The starting design was a 112-residue nanobody (VHH) set against the strands and loops of an MmcQ/YjbR family DNA-binding protein from Trichococcus. All structures and binding effects described here were predicted, not measured.

Target sequence: MEELHTVRNRLIALCQEHAHVIEDYPFGDSEWTVMRHEGNRKTFAYIYERNGEIWLNVKNTPERNDYLRETIPEIMPAYHMNKTHWITLRLVSEELYPIADRIITESYRLTQTKPRKKALARQKEEEL

Starting nanobody: EVQLVESGGGLVQAGGSLRLSCVASGIDSLSPLMAWYRQPPGNERDWVATIIFDKTNYADSVKGRFTVSRDNAKNTLYLQMNSLEPEDTATYYCWDDEDLIWGQGTLVTVSS

Computed backbone of the complex, before any changes:
């Protein structure tokens, strides 16, 4: 696999193809990138360095995640996450980028909330 | 449904220590990104610390005094608070980034 920063940047670019995406760095360094929806602030992808590789964590339904883990060897239960809703893809080869794009898109859509009444959004802001 | 319950707050003398706990229920593991916030009386809620897996970050005001940790077997997030000062008086909240929820809070009062 290519240089780690190149792999990370390609994954970020795949995430950035979707509308209203925030690129966040909770530790201020480049080792952990958290991709969020701008509107509801939910995370749809974690992109991070582990064991000399770039790992991608995305969210999906338990049934979809079971299928993905069964059929793609580079997909495993998410590292230290809720295993039924999160999976990890190890970006260890170039042919995995189409798979990454697909599961990023699925996670983006799953974590995207439909427009809701402003009362619910206002209530959440007032609590913060 | 996911719920967070903080505990371990109380009255402590300046210079003392407390360990706060945040127990998560309704899930089989803690979210990878969790945080502690605090709300001093009459003020806004302030960020205290963030943990993502085993990596941590802290507000400047608490660095070296506070330590966040997690016990995944118990679905519990901890905040160890040492060398407490009166300005640490606040209600402390646990934040779950995946579910976008807060706990109910636990009050810490530091007397001089």
């Amino acid at each position: 696999m290519e240089e780690l920063h190149t792999v990370r940047n390609r994954l970020i670019a795949l995430c950035q193809e979707h509308a209203h995406v925030i690129e966040d760095y909770p530790f201020g360094d480049s080792e952990w990138t958290v991709m969020r929806h701008e509107g509801n602030r939910k995370t749809f992808a974690y992109i991070y360095e582990r064991n000399g590789e770039i790992w991608l964590n995305v969210k999906n339904t338990p049934e979809r995640n079971d299928y993905l883990r069964e059929t793609i060897p580079e997909i495993m239960p998410a590292y230290h996450m809720n295993k039924t809703h999160w999976i990890t893809l190890r970006l260890v080869s170039e042919e995995l980028y189409p798979i990454a794009d697909r599961i990023i898109t699925e996670s983006y859509r799953l974590t995207q909330t439909k427009p809701r009444k402003k009362a619910l959004a206002r209530q959440k802001e007032e609590e913060l | 449904e996911v719920q967070l319950v903080e505990s371990g707050g109380g009255l402590v003398q300046a210079g003392g220590s407390l360990r706060l706990s945040c127990v998560a229920s309704g899930i089989d593991s803690l979210s990878p990104l969790m945080a502690w916030y605090r709300q001093p009386p009459g003020n806004e809620r302030d960020w205290v610390a963030t943990i993502i897996f085993d990596k941590t970050n802290y507000a400047d005001s608490v660095k070296g005094r506070f330590t966040v940790s997690r016990d995944n077997a118990k679905n519990t997030l901890y905040l160890q608070m040492n060398s407490l000062e009166p300005e640490d008086t606040a209600t402390y909240y646990c934040w779950d980034d995946e579910d976008l929820i807060w706990g109910q809070g636990t009050l810490v009062t530091v007397s001089s």

Numbering runs sequentially along each chain and follows no antibody scheme. In the binder's CDR1, P32 lay against target Y46 and L33 against target P26. In CDR2, I52 touched target W32 and Y46, F53 met Y79 and M81, and N57 rested on F27, while K55 leaned on W32 and formed a salt bridge with E31. In CDR3, D97 paired with target R36 and hydrogen-bonded to T43, and E98 paired with target K59 and hydrogen-bonded to W86. Framework N72 added a hydrogen bond to target H80. Each round modified the best design so far, which I call the template.

Round 1 tried T50V, and the variant was predicted to bind more strongly than the starting design. The CDR2 threonine had only grazed target F27, whereas valine packed against the ring. The two side chains are nearly the same size, so the gain probably came from offering phenylalanine a methyl in place of a hydroxyl. V50 was carried forward.

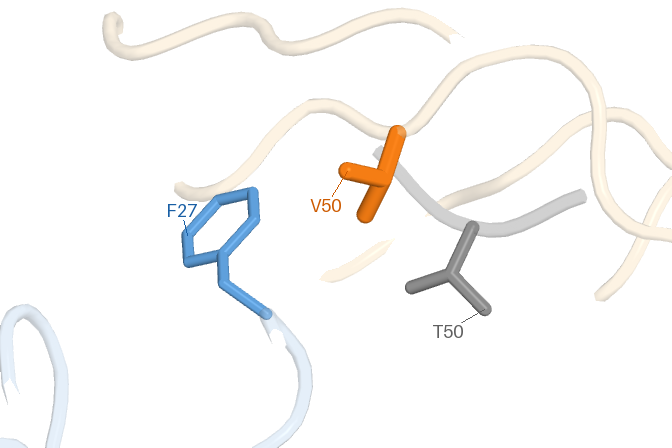
Binder T50V beside target F27, with the old side chain in gray, the new one in orange and the target in blue. Only one of the repeated predictions is pictured each time, with dashes for its possible hydrogen bonds; the text counts only contacts that most of the models share.

In round 2, L33A left the binder's predicted stickiness about unchanged. This CDR1 leucine had rested on target P26, and alanine merely brushed target Y46. The P26 contact was apparently worth little in this pose. The template kept L33.

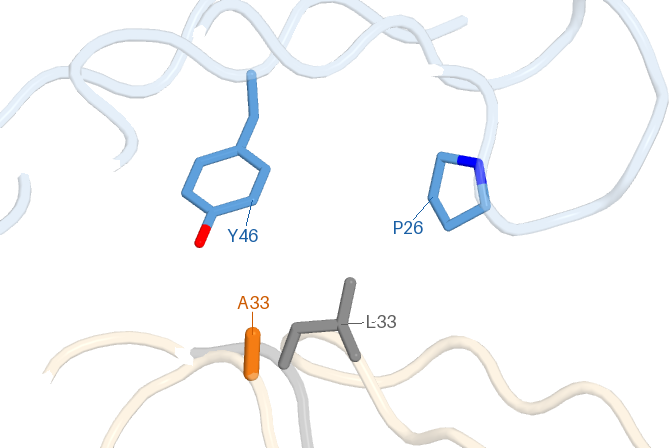
Binder L33A with target P26 and Y46.

After P32E, D54N, N57G and D97E in round 3, the binder was expected to hold on far more loosely than the template. Binder P32 had touched target Y46 and W86, binder N57 had touched F27, and D54 and D97 had formed salt bridges with target R50 and R36. The variant could not be placed reliably. A charge among aromatic rings or the loss of the acid facing R50 could have hurt, but no single substitution can be blamed.

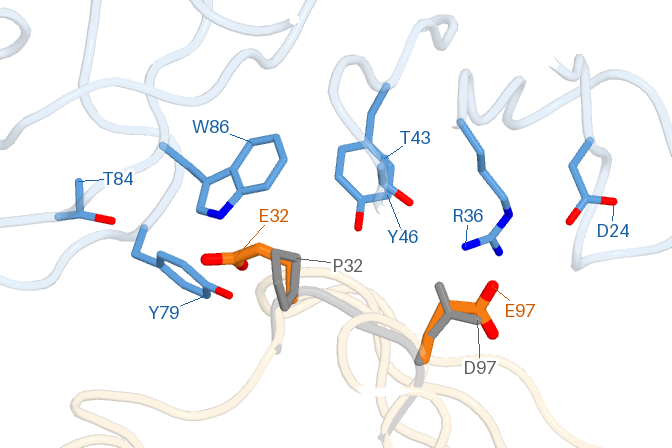
D97E and P32E, overlaid on the earlier pose, with target R36, T43, Y46 and W86.

Round 4 made E98R in CDR3, and the modelled complex was far less tight than the template's. Glutamate had formed a salt bridge with target K59, and with arginine no dependable pose emerged. The likely cause was a positive charge facing a lysine that had previously had an acidic partner.

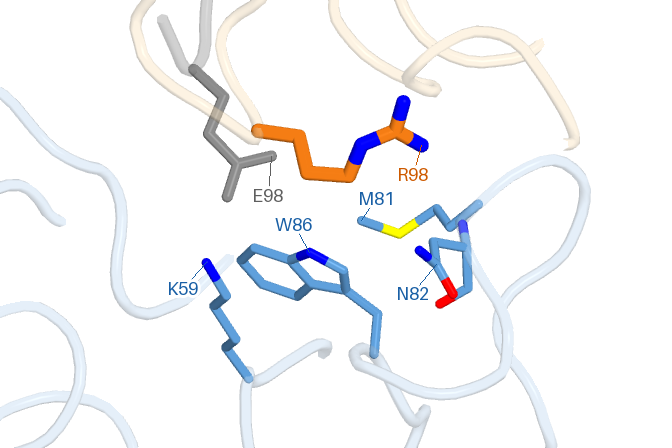
Binder E98R with target K59, M81, N82 and W86.

Round 5 combined L30Y and N57I, giving a variant predicted to bind far more strongly. In CDR1, L30 had lacked a consistent partner, but tyrosine reached target Y79 and M81, both good surfaces for an aromatic ring. Binder position 57 gave up target F27 and only skimmed W32. The nanobody also shifted, bringing its L33 and W47 onto target F27, while L33 left P26 and I52 left F27. The contacts pointed to the tyrosine, although this round alone could not separate the two substitutions. Both entered the template.

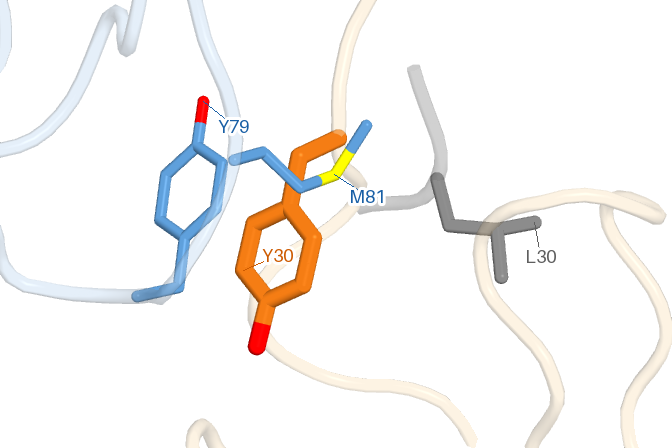
Binder L30Y with target Y79 and M81.

In round 6, F53G made the binder far less sticky in the prediction. By now this CDR2 phenylalanine sat among target W32, Y46, N57, A78, Y79 and W86, while glycine made only glancing contact with W32 and H80. The binder moved, its P32 losing target W86 and its I52 losing Y46. New hydrogen bonds to target H85 and Y79 apparently could not make up for an emptied aromatic pocket.

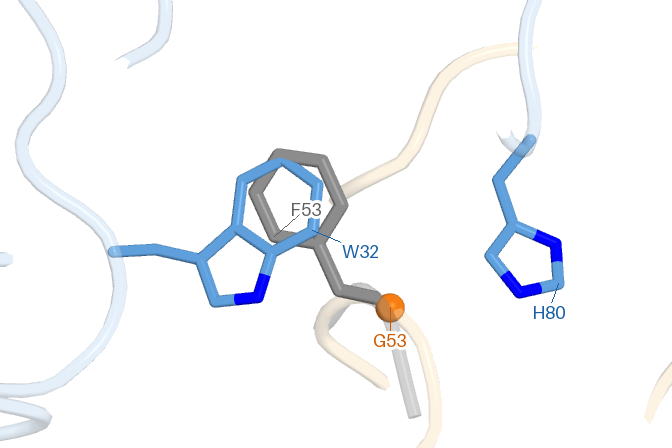
F53G with target W32 and H80, the old binder overlaid on the new pose.

With P32Q and I52V in round 7, the computed grip was far looser than the template's. Glutamine still touched target Y46 and W86, but the shorter valine kept only W32 and lost Y46. The pose shifted and CDR3 picked up contacts with target T43, W86 and K42. Losing proline's rigidity or isoleucine's reach may have outweighed these, though neither substitution was tested alone.

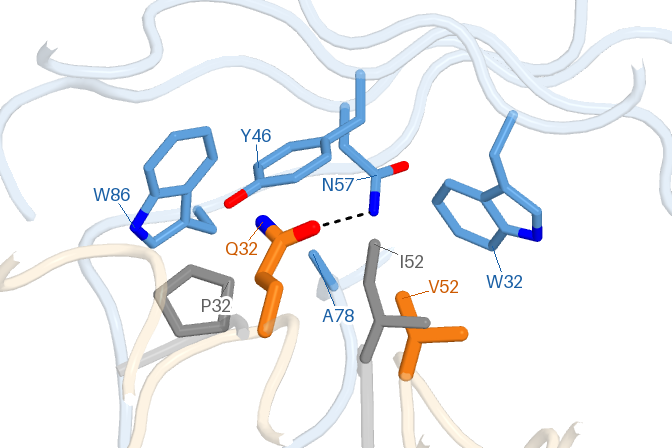
Binder P32Q and I52V with target W32, Y46 and W86.

Round 8 tested F53L, and the complex was predicted to be far less tight. Leucine contacted target W32, Y48, Y79 and H80, but no longer Y46, N57, A78 or W86. As the binder moved, its Y30, P32 and I52 also lost aromatic partners. Hydrophobicity alone seemed insufficient here, and the flat ring probably helped seat the neighbouring residues.

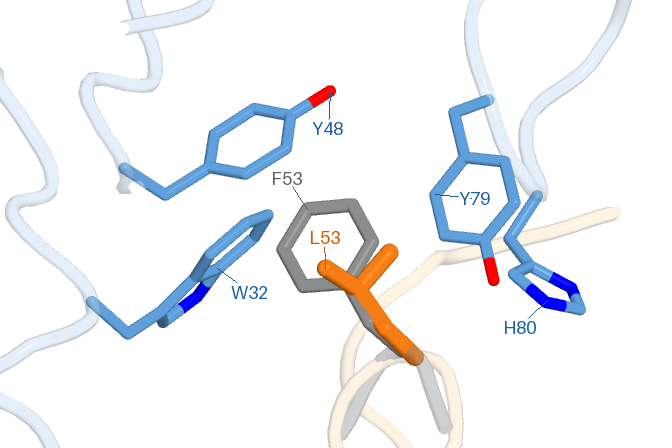
F53L with target W32, Y48, Y79 and H80, the old binder overlaid on the new pose.

Round 9 made the reversion Y30L, and predicted binding was far weaker than the template's. Where tyrosine had covered target Y79 and M81, leucine scarcely reached Y79. Binder F53 also lost target W32, although L33 gained Y46. Because I57 stayed in place, this isolated the tyrosine as a major contributor to the template.

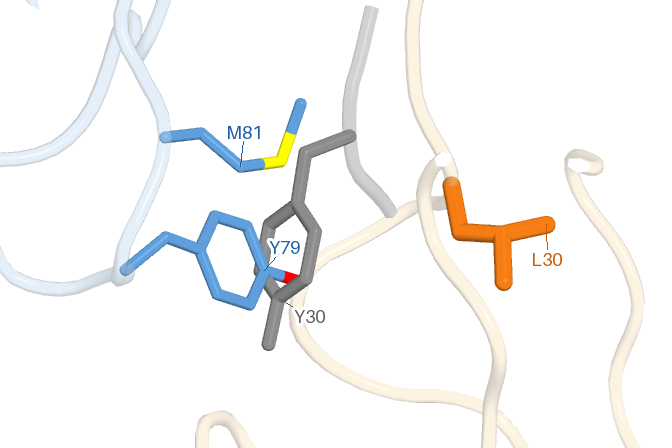
Binder Y30L with target Y79 and M81.

In round 10, Y30V with D97E rendered the modelled binder far less sticky. Valine touched target Y79 and made a backbone hydrogen bond to it, but missed M81. The longer acid in CDR3 kept the salt bridge with target R36 and added a hydrogen bond to T43. Given round 9, the missing tyrosine was the simpler explanation, leaving the effect of D97E unresolved.

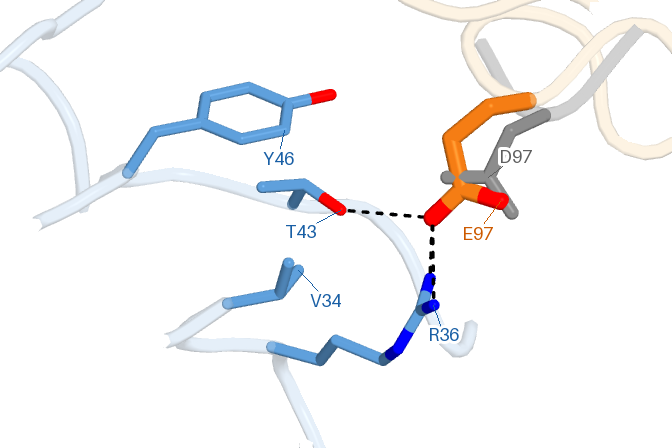
Binder D97E with target V34, R36, T43 and Y46.

After S29F, Y30R, A35L and D97I in round 11, the binder was predicted to hold on far more loosely. S29 had had no regular partner, but Y30 had covered target Y79 and M81, A35 had touched F27, and D97 had paired with R36. There was no trustworthy pose to inspect. Removing both the tyrosine ring and a salt bridge plausibly contributed, and leucine may have crowded target F27.

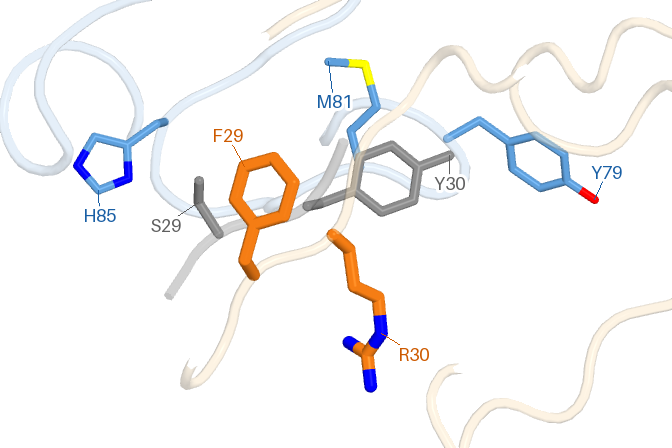
Binder Y30R and S29F with target Y79, M81 and H85.

Round 12 introduced I57D in CDR2, and the computed complex was far less tight. Isoleucine had only skimmed target W32, aspartate found no lasting contact, and binder Y30 lost target M81. These small changes do not readily explain so large a drop. One possibility is that a carboxylate was poorly tolerated near the target's aromatic surface.

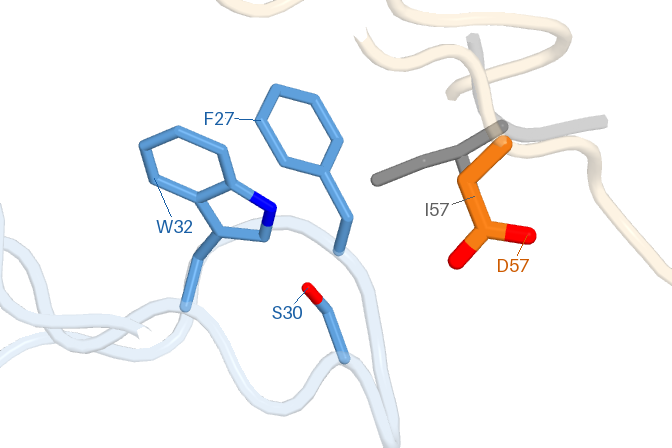
Binder I57D with target F27, S30 and W32.

Round 13 brought P32F, I52E, D54W and L100D together, and the variant was expected to bind far less strongly. Locally, each found partners: F32 lay among target W32, Y46, Y48 and Y79, E52 took over the R50 salt bridge from position 54, W54 leaned on R50, and D100 paired with target R41. However, the binder shifted, pulling its Y30 off target Y79 and M81 and its F53 off W32. The new contacts seemingly came at the expense of more valuable ones.

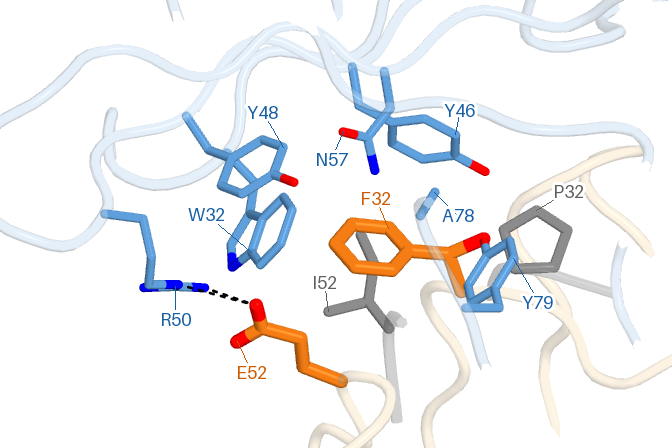
Binder P32F and I52E with target W32, Y46, Y48, R50 and Y79.

In round 14, F53V sharply reduced predicted stickiness. Valine kept target W32 and Y79, with a backbone hydrogen bond to the latter, but lost the rest of the pocket. In the altered pose, binder Y30 lost target M81 and I52 lost Y46. As with leucine, a branched aliphatic group appeared to be a poor stand-in for the ring.

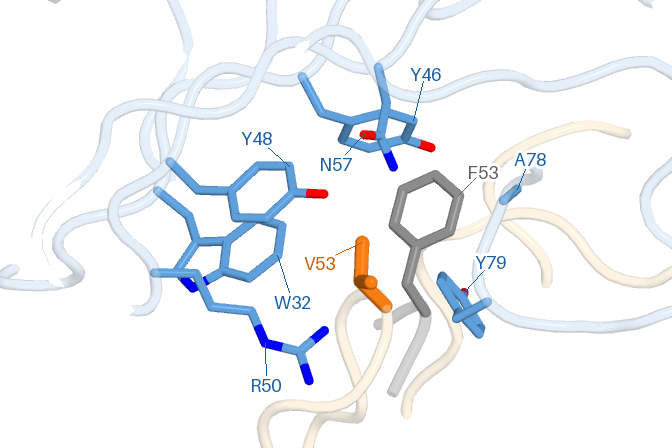
Binder F53V with target W32, Y46, A78 and Y79.

After F53N in round 15, the modelled hold on the target was far looser than the template's. Asparagine hydrogen-bonded to target Y48, N57 and T88 and to the backbone of A78, but the pose moved and the side chain's packing against W32, Y46, Y79 and W86 was gone. Buried polar groups must give up their bonds to water, so the new hydrogen bonds probably repaid little of that loss.

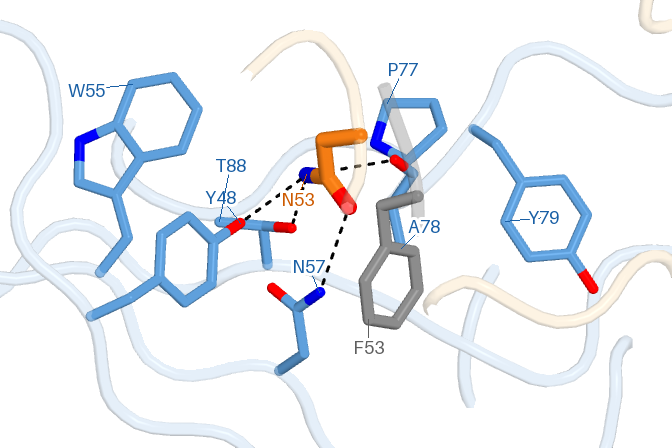
Binder F53N with target Y48, N57, A78 and T88.

Round 16 paired L33Q with L100E, and the complex was predicted to be far less tight. Binder L33 had lain against target F27, and L100 in CDR3 against R41. Glutamine only brushed target R36 and Y46, while glutamate grazed N40 and formed no salt bridge. The pose changed, with binder I52 and K55 moving onto target F27 as W47 left it. Either lost leucine could have mattered.

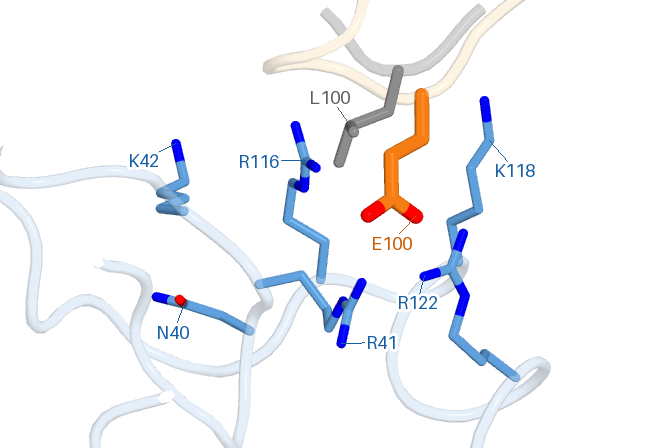
Binder L100E with target N40, R41 and K42.

Round 17 tried L33R alone, and computed binding was far weaker. Leucine had packed against target F27, and the arginine variant had no convincing placement. Since alanine had been tolerated in an earlier template, the trouble was probably less the loss of leucine than the arrival of a long, positive side chain near target F27 and R36.

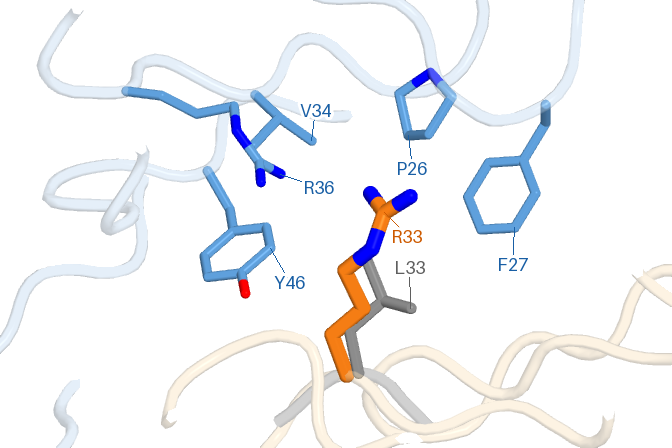
Binder L33R with target P26, F27, R36 and Y46.

In round 18, V50Y, I52V, F53N and E98V left the binder far less sticky by prediction. The first three positions had packed against the target's aromatic residues, and E98 had made a salt bridge with target K59 and a backbone hydrogen bond to K42. No pose could be assigned with confidence. F53N had been damaging by itself, so this said little about the other three.

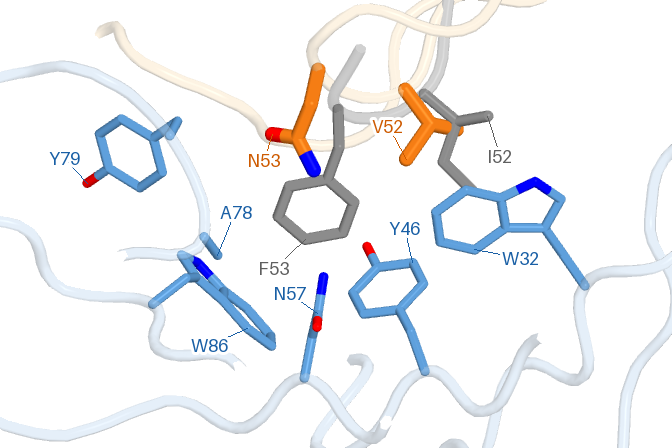
F53N and I52V, overlaid on the earlier pose, with target W32, Y46, Y79 and W86.

After D28R, V50P, K55W and I57N in round 19, the binder was predicted to hold on more tightly than the template. K55 had touched just target W32, whereas tryptophan spread across W32, Y48 and R50 and hydrogen-bonded to the backbone of E49. P50 kept target F27 and added W32, binder N57 settled onto W32, and position 28 had no stable contact before or after. The pose shifted: binder L33 gained target W32 and Y46, and Y37 bonded to the P26 backbone, while F53 lost W32 and Y46 and E98 lost its bond to K42. Broader coverage around target W32 was a plausible reason for the gain, but the credit belongs to the group. All four were kept.

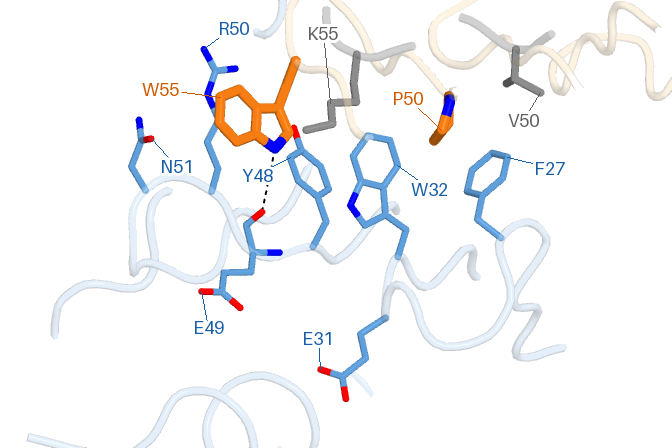
Binder K55W and V50P with target F27, W32, Y48, E49 and R50.

The round 19 design was the best overall, with a confidently modelled interface and far stronger predicted binding than the start. It carried D28R, L30Y, T50P and K55W, position 57 having returned to asparagine.

Final nanobody: EVQLVESGGGLVQAGGSLRLSCVASGIRSYSPLMAWYRQPPGNERDWVAPIIFDWTNYADSVKGRFTVSRDNAKNTLYLQMNSLEPEDTATYYCWDDEDLIWGQGTLVTVSS

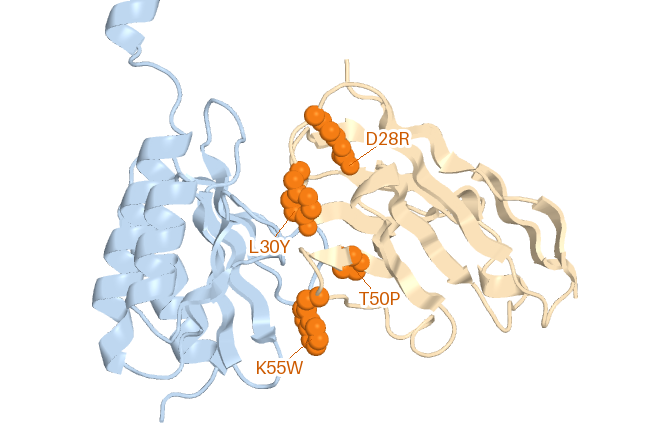
The whole final complex, with the target in pale blue, the binder in pale orange and side chains that differ from the start as orange spheres.

For this target, the predictions favored a binder that covered its aromatic residues with well-fitted rings and nonpolar side chains. The clearest cases were binder F53, against target N57, A78, Y79 and W86, and binder Y30, against target Y79. Target F27 suited nonpolar company, with valine or proline at binder position 50 and, in the final model, L33, A35, Y37, W47 and W95 around it. Binder P32 and I52 covered target Y46, and W55 extended the interface over W32, Y48 and R50, although these three positions were only changed in combination.

Around that core, the predictions favored acids facing the target's basic residues: binder D54 at R50 and D97 at R36, with L100 resting against R41. Glutamate was also much preferred to arginine at binder position 98, though its salt bridge with target K59 was not among the final contacts.

They disfavored smaller or polar replacements for binder F53, giving up the ring at 30, arginine at 33 or 98, and aspartate at 57. Extra hydrogen bonds and salt bridges did not rescue predicted binding when the aromatic packing of Y30 and F53 was disrupted to make them.